The target was a phage ABA sandwich domain-containing protein from Burkholderiales, and the starting design was a 66-residue minibinder.

Target sequence: MNDRELLELAAKAIGIQIECIEDEDGLGCARKTGGEPAWVAWNPLTDDGDALRLAVKLRMDIEIRVCAGYVSVAAYREPDSRVYVVEKPGDSAESLRRAITRAAAEIGKKMGAA

Starting design: SELEEERAKLQKAQVLAPEWQARLDAAGAAGDRDQERKLRALAQRARQLVRKFGRRVAELERELGQ

A model of the two together, with the target as the first chain:
Amino acid sequence: MNDRELLELAAKAIGIQIECIEDEDGLGCARKTGGEPAWVAWNPLTDDGDALRLAVKLRMDIEIRVCAGYVSVAAYREPDSRVYVVEKPGDSAESLRRAITRAAAEIGKKMGAA
Amino acid sequence: SELEEERAKLQKAQVLAPEWQARLDAAGAAGDRDQERKLRALAQRARQLVRKFGRRVAELERELGQ
């Protein structure tokens, strides 16, 4: 699953509309606000605040287990839907942002199955 | 064809670049420096895509004798 697909599914999980622009150097997105300004930049893969707000919105449990060699994110959806994502820890927040975004994308993917 | 695909990318970029500029302008009018910085990067990316696809289309047109 590429980053554009991850962001689209993560956006679905929290019920927002996004638009993205992609080139060889990366992917950037904005979300619709419903107010003024109508659009704000939004990318939980590259922005710590967007990732944290996404995790809070979806009520994620976060573990940073450096000695055990992983970071993990869990979200619980009633009754059969536990989302659990594991990434290697890194020297930056990138792996945690990726774990949060992948978990949100799994939630959004399960919503599409309805 | 490859040329038709690149022309479509150029046309899409030409439509979208003004939209990203308008979003940047709106953030500037709102006084949100953080959003202005982030949207400036995206608007710059949109303009760079127009230039890149424009050069690629011109290159392909030369190769086909157009």

The binder laid two helices across the target's strands and loops. From helix 1, Trp20 rested on target Glu19, Ile21 and Ala30. Along helix 2, Leu39, Leu42 and Leu49 supplied nonpolar packing, while Lys38, Arg45 and Lys52 formed salt bridges with target Asp47, Asp23 and Glu24, respectively. All structures and effects on binding described here were computed, not measured.

## Step 1: Gln35Trp + Leu42Tyr

Gln35Trp + Leu42Tyr was predicted to be highly detrimental to binding relative to the start. Binder Gln35 had hydrogen-bonded to the backbone of target Ala41, and binder Leu42 had lain against target Ile21 and Gly28. The variant could not be placed reliably, perhaps because one or both rings lacked room.

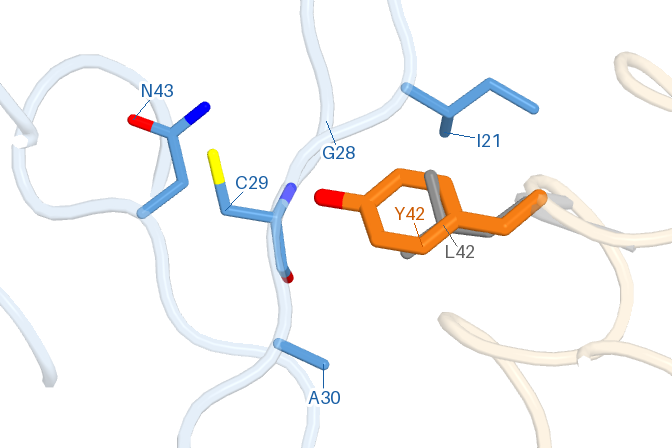
Leu42Tyr overlaid on the earlier pose near target Ile21 and Gly28, with the old side chain gray, the new one orange and target residues blue. These views use one predicted model apiece and draw its polar contacts as dashes; only those that persist from model to model count as bonds in the text.

## Step 2: Glu19Lys + Ala46Trp

With Glu19Lys + Ala46Trp, the expected result was a large loss of binding. Binder Glu19 had sat near the target's own Glu19, so lysine might have relieved repulsion, but tryptophan added bulk where alanine had only grazed target Ile21. No dependable pose emerged, and the two effects could not be separated.

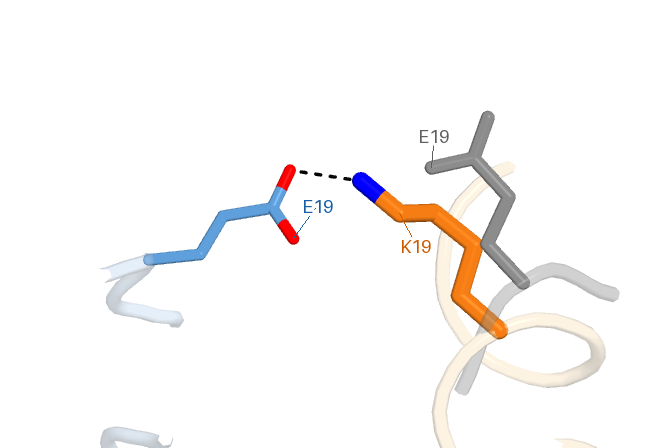
Binder Glu19Lys beside target Glu19.

## Step 3: Ala27Ile + Leu39Tyr

Ala27Ile + Leu39Tyr made predicted binding much weaker. The alanine had brushed target Pro37, and the leucine had rested on target Ala41. Both substitutions added bulk, but with the binder's placement uncertain, crowding remained a guess.

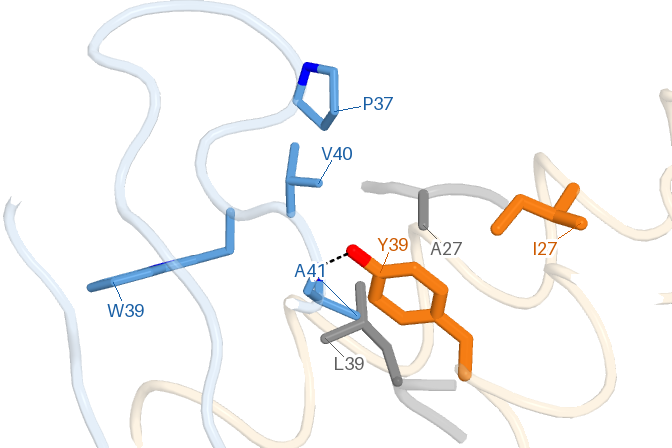
Ala27Ile and Leu39Tyr with target Pro37, Trp39, Val40 and Ala41.

## Step 4: Ala46Thr

Following Ala46Thr, the modelled complex showed severely impaired binding and no reliable arrangement. Since this substitution came alone, it suggested that the space beside target Ile21 could not accept even a small, branched, polar side chain.

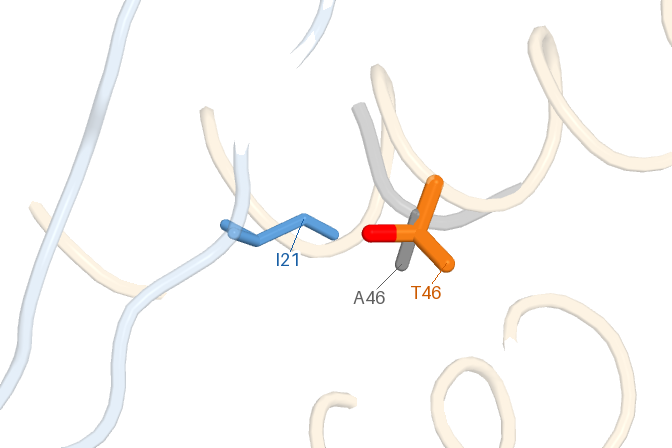
Ala46Thr overlaid on the earlier pose beside target Ile21.

## Step 5: Ala30Lys + Lys38Leu

With Ala30Lys + Lys38Leu in place, the design was expected to bind far worse. Binder Ala30 had sat against target Pro37, and leucine could not reproduce the salt bridge from binder Lys38 to target Asp47. Either change could have mattered, and no trustworthy pose was found. The start remained the best design so far.

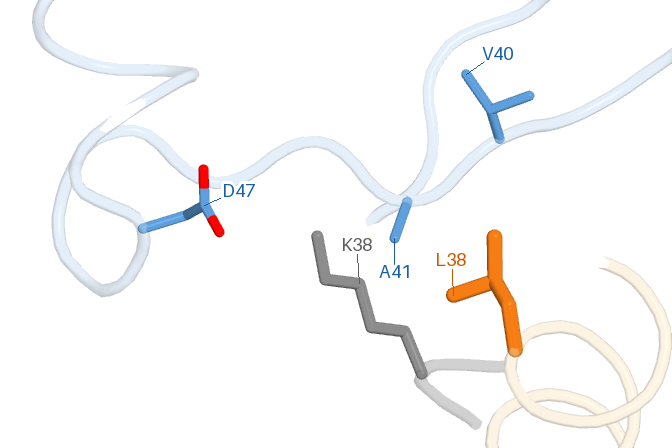
Lys38Leu with target Val40, Ala41 and Asp47.

## Step 6: Arg23Pro

Arg23Pro was predicted to benefit binding and was carried forward. Arginine had paired with target Glu19 and leaned on target Trp39, whereas proline only skimmed target Pro37, Ala38 and Trp39. The binder shifted: its Lys12 gained a salt bridge to target Glu19 and a hydrogen bond to the backbone of target Cys20, its Leu16 met target Glu19, and its own Glu19 escaped the nearby like charge. Proline usually strains a helix, so the benefit probably came from this repositioning.

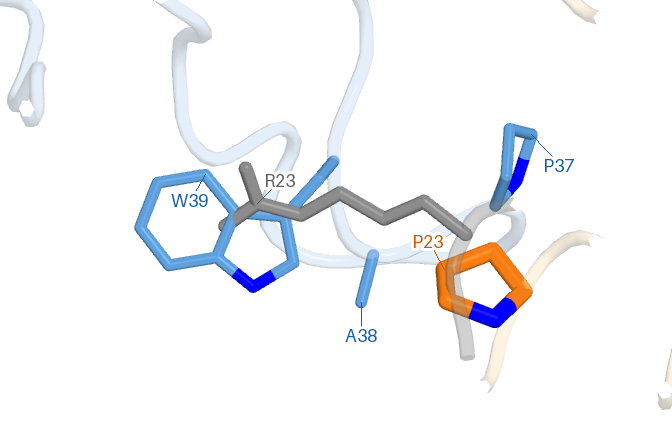
Arg23Pro near target Pro37, Ala38 and Trp39, with the old binder overlaid on the new pose.

## Step 7: Arg45Phe

Adding Arg45Phe gave a predicted loss of binding against the best design so far. The salt bridge to target Asp23 disappeared, and the ring lay against target Glu19, Ile21, Cys29, Ala30 and Trp39 in a different pose. The broader packing apparently did not repay the rearrangement.

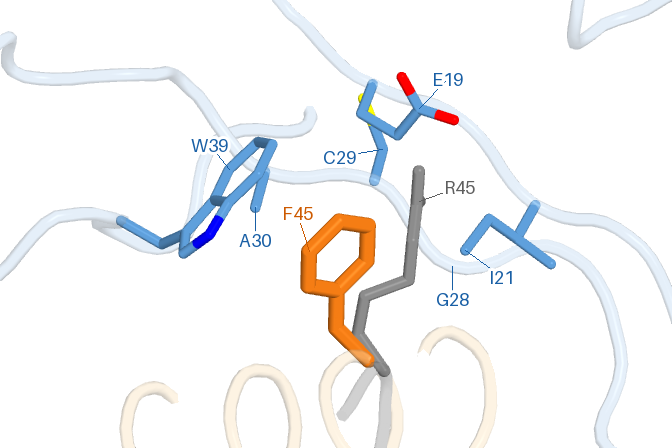
Arg45Phe near target Ile21, Ala30 and Trp39, with the old binder overlaid on the new pose.

## Step 8: Leu16Gly

Leu16Gly made computed binding much weaker. Glycine gave up the packing on target Glu19, and binder Lys12 lost its links to target Glu19 and Cys20. Leucine may have steadied this part of helix 1, both by contact and by favoring a helix more than glycine does.

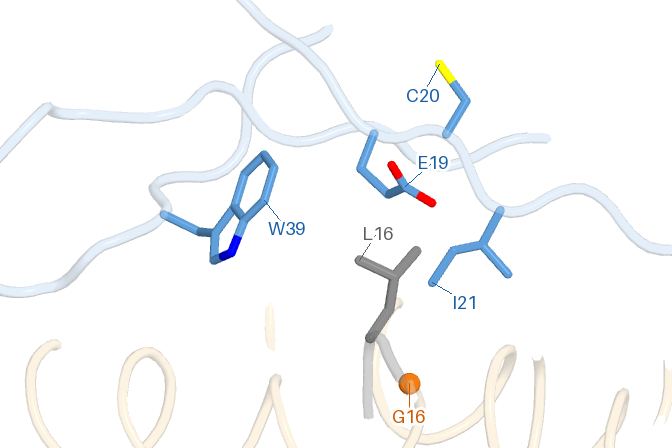
Leu16Gly with target Glu19, Cys20, Ile21 and Trp39.

## Step 9: Lys38Tyr + Ala46Leu

After Lys38Tyr + Ala46Leu, predicted binding was greatly impaired, and the binder could not be positioned with confidence. The pair removed the charge facing target Asp47 and enlarged the residue beside target Ile21, so either substitution could have been responsible.

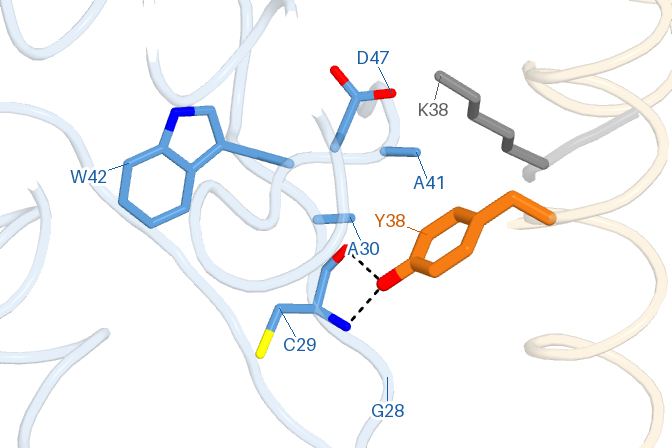
Lys38Tyr with target Ala41, Trp42 and Asp47.

## Step 10: Phe53Met

Carrying Phe53Met, the design was expected to bind worse. Phenylalanine had covered target Asp23, while methionine found no lasting contact. Binder Leu49 and Lys52 also lost hold of that aspartate, suggesting that the rigid ring helped seat this end of helix 2.

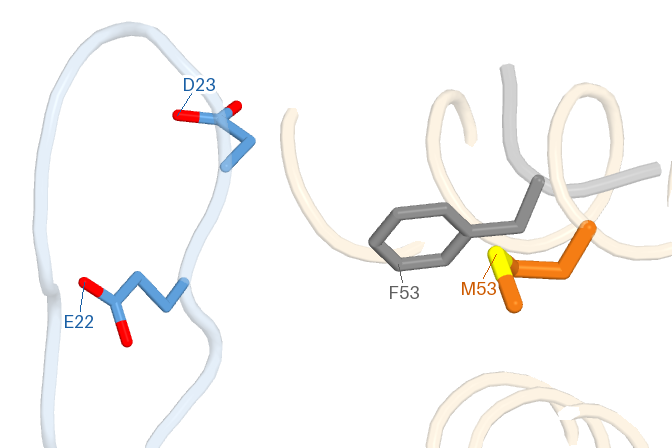
Phe53Met with target Glu22 and Asp23.

## Step 11: Pro23Ser + Lys38Arg

Pro23Ser + Lys38Arg was computed to be beneficial, and the variant became the best design so far. Serine lay against target Trp39 and hydrogen-bonded to its backbone, which proline's side chain cannot do. Arginine kept the salt bridge to target Asp47 and added one to target Asp50, despite approaching target Arg53. Binder Glu19 also gained a hydrogen bond to target Trp39, and binder Ala26 settled on target Glu36 and Pro37. Neither substitution was tested alone.

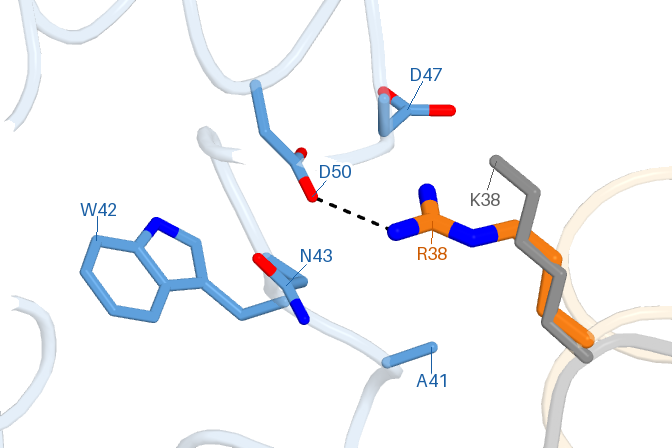
Lys38Arg with target Ala41, Asp47 and Asp50.

## Step 12: Lys12Tyr + Glu19Asp

Taking on Lys12Tyr + Glu19Asp brought a predicted loss of binding. Tyrosine kept the bond to the backbone of target Cys20 but replaced the salt bridge to target Glu19 with a hydrogen bond and packing. The shorter aspartate hardly reached target Trp39. Either weakened polar link could have contributed.

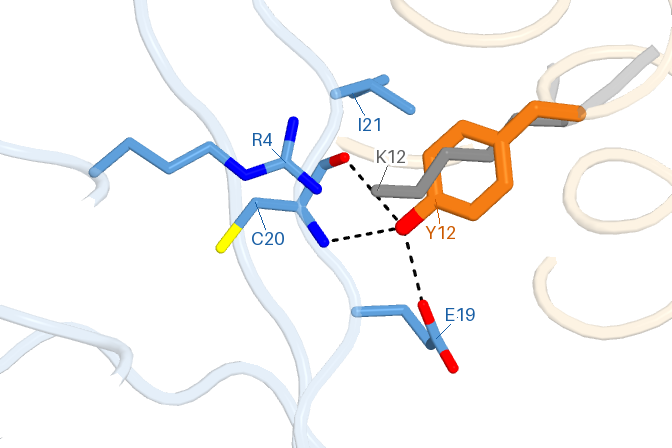
Lys12Tyr with target Glu19, Cys20 and Ile21.

## Step 13: Glu19Leu + Gln35Ala

Glu19Leu + Gln35Ala made little difference to predicted binding and was not kept. Leucine lost the hydrogen bond to target Trp39, and alanine gave up glutamine's contacts with target Val40 and Ala41. The contacts did not explain why these losses cost so little.

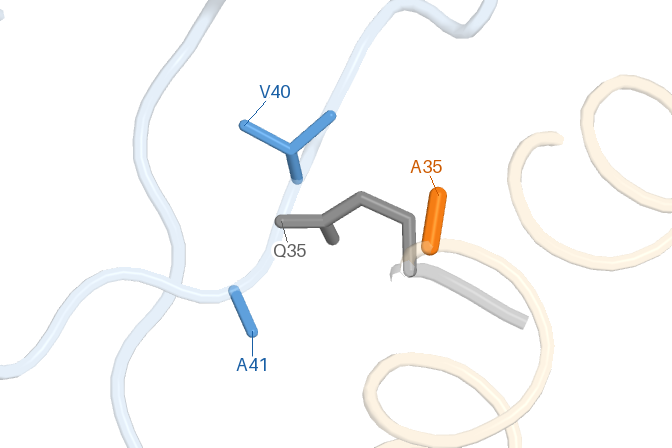
Gln35Ala with target Val40 and Ala41.

## Step 14: Leu16Ala + Leu49Lys

Following Leu16Ala + Leu49Lys, the modelled complex showed much poorer binding. Alanine no longer reached target Glu19 or Trp39, and lysine stayed on target Ile21 without pairing with target Asp23. As in step 8, binder Lys12 lost its bond to target Cys20, consistent with a supporting role for binder Leu16, though both substitutions may have hurt.

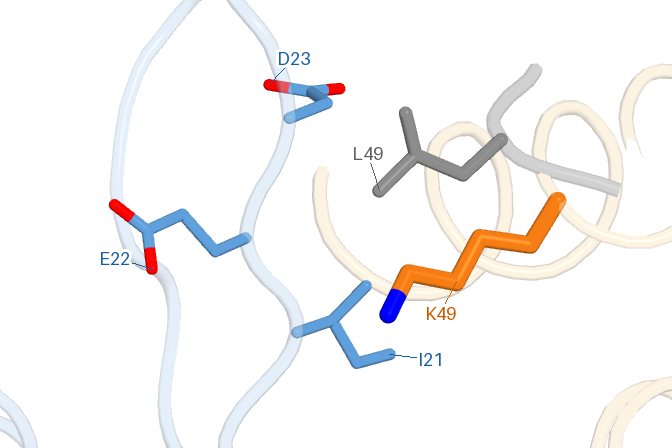
Leu49Lys with target Ile21, Glu22 and Asp23.

## Step 15: Arg45Thr

With Arg45Thr in place, the design was expected to bind about as well, and arginine was retained. Threonine still touched target Ile21 but lost the salt bridge to target Asp23 and the backbone bond to target Gly26. Those links seemed dispensable, so the loss in step 7 more likely reflected phenylalanine's bulk and the altered pose.

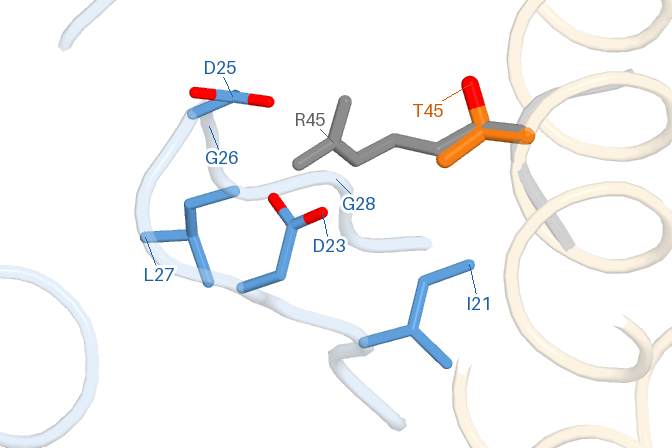
Arg45Thr with target Ile21, Asp23 and Gly26.

## Step 16: Trp20Phe + Arg38Phe

Trp20Phe + Arg38Phe was predicted to be strongly detrimental. Tryptophan had spanned target Glu19, Ile21, Ala30 and Trp39, and the smaller ring kept only the last. Binder Phe38 rested on target Gly28 and Ala41 but offered the target's aspartates no charge. Lost coverage and lost salt bridges were both plausible causes.

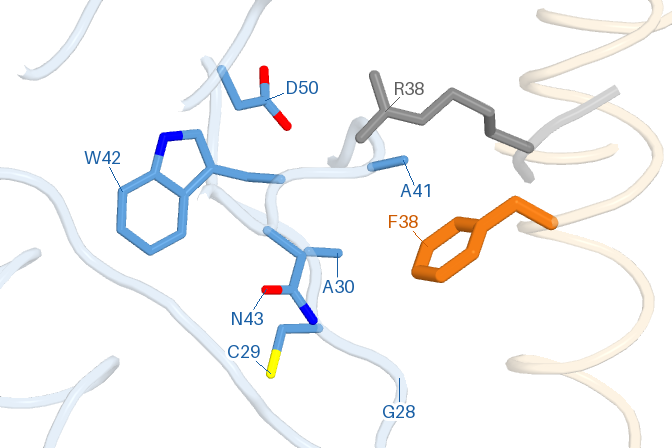
Arg38Phe with target Gly28, Ala41 and Asp50.

## Step 17: Glu19Leu + Leu39Tyr

For Glu19Leu + Leu39Tyr, the computed result was a large loss of binding. Binder Leu19 touched target Trp39 without a hydrogen bond. Tyrosine bonded to that residue's backbone and covered target Val40 and Ala41, while binder Gln35 lost its packing on the valine and its bond to the alanine. Glu19Leu had been tolerated in the step 13 pair, making tyrosine the likelier cause.

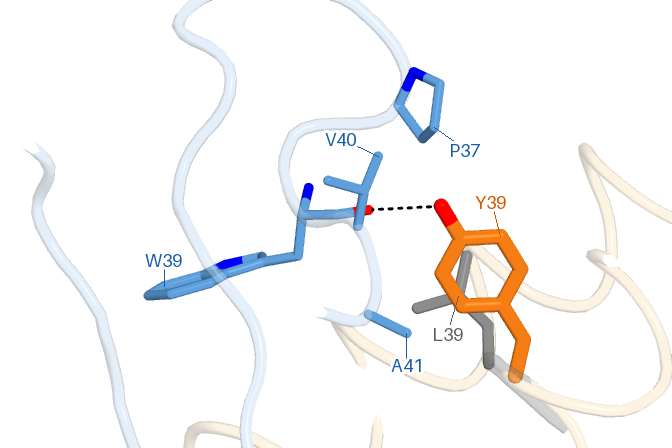
Leu39Tyr with target Trp39, Val40 and Ala41.

## Step 18: Lys12Met + Arg38Tyr

Lys12Met + Arg38Tyr made predicted binding far weaker. Methionine merely rested on target Glu19, and tyrosine offered a hydrogen bond to target Asp47 in place of arginine's salt bridges. Neutralizing both positions probably left the binder poorly matched to these acidic patches.

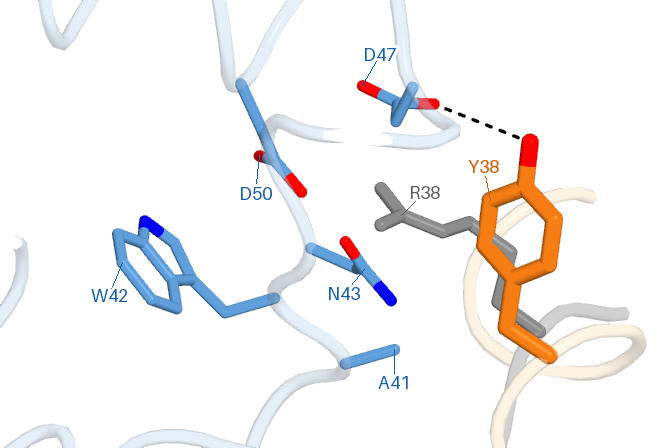
Arg38Tyr with target Ala41, Asp47 and Asp50.

## The best design and what the target favors

The best design overall came from step 11. It differed from the start by Arg23Ser + Lys38Arg and was predicted to bind far better, with a confidently modelled interface.

Final design: SELEEERAKLQKAQVLAPEWQASLDAAGAAGDRDQERRLRALAQRARQLVRKFGRRVAELERELGQ

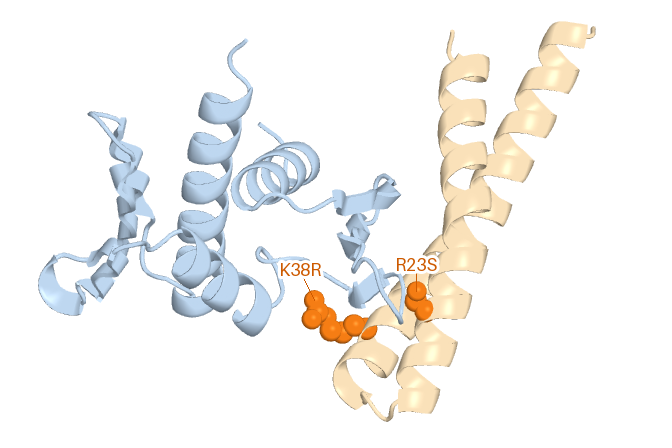
The final complex, with the target pale blue, the binder pale orange and the side chains from Arg23Ser + Lys38Arg as orange spheres.

The predictions favored positive charges facing the target's acids: binder Lys12 at target Glu19, and binder Arg38 at target Asp47 and Asp50. They also favored substantial nonpolar side chains, with binder Leu16 and Trp20 over target Glu19 and Trp39, leucines at binder positions 39, 42 and 49, and binder Phe53 against target Asp23. A small hydrogen-bonding residue suited binder position 23, beside target Trp39. Single substitutions supported Leu16 and Phe53, while the other preferences rested mainly on pairs.

On the binder, Arg45Thr and Glu19Leu + Gln35Ala were tolerated. The predictions went against every variant that enlarged its Ala46, shortened its Leu16, removed the charge at position 12 or 38, or placed an aromatic ring at position 35, 39, 42 or 45.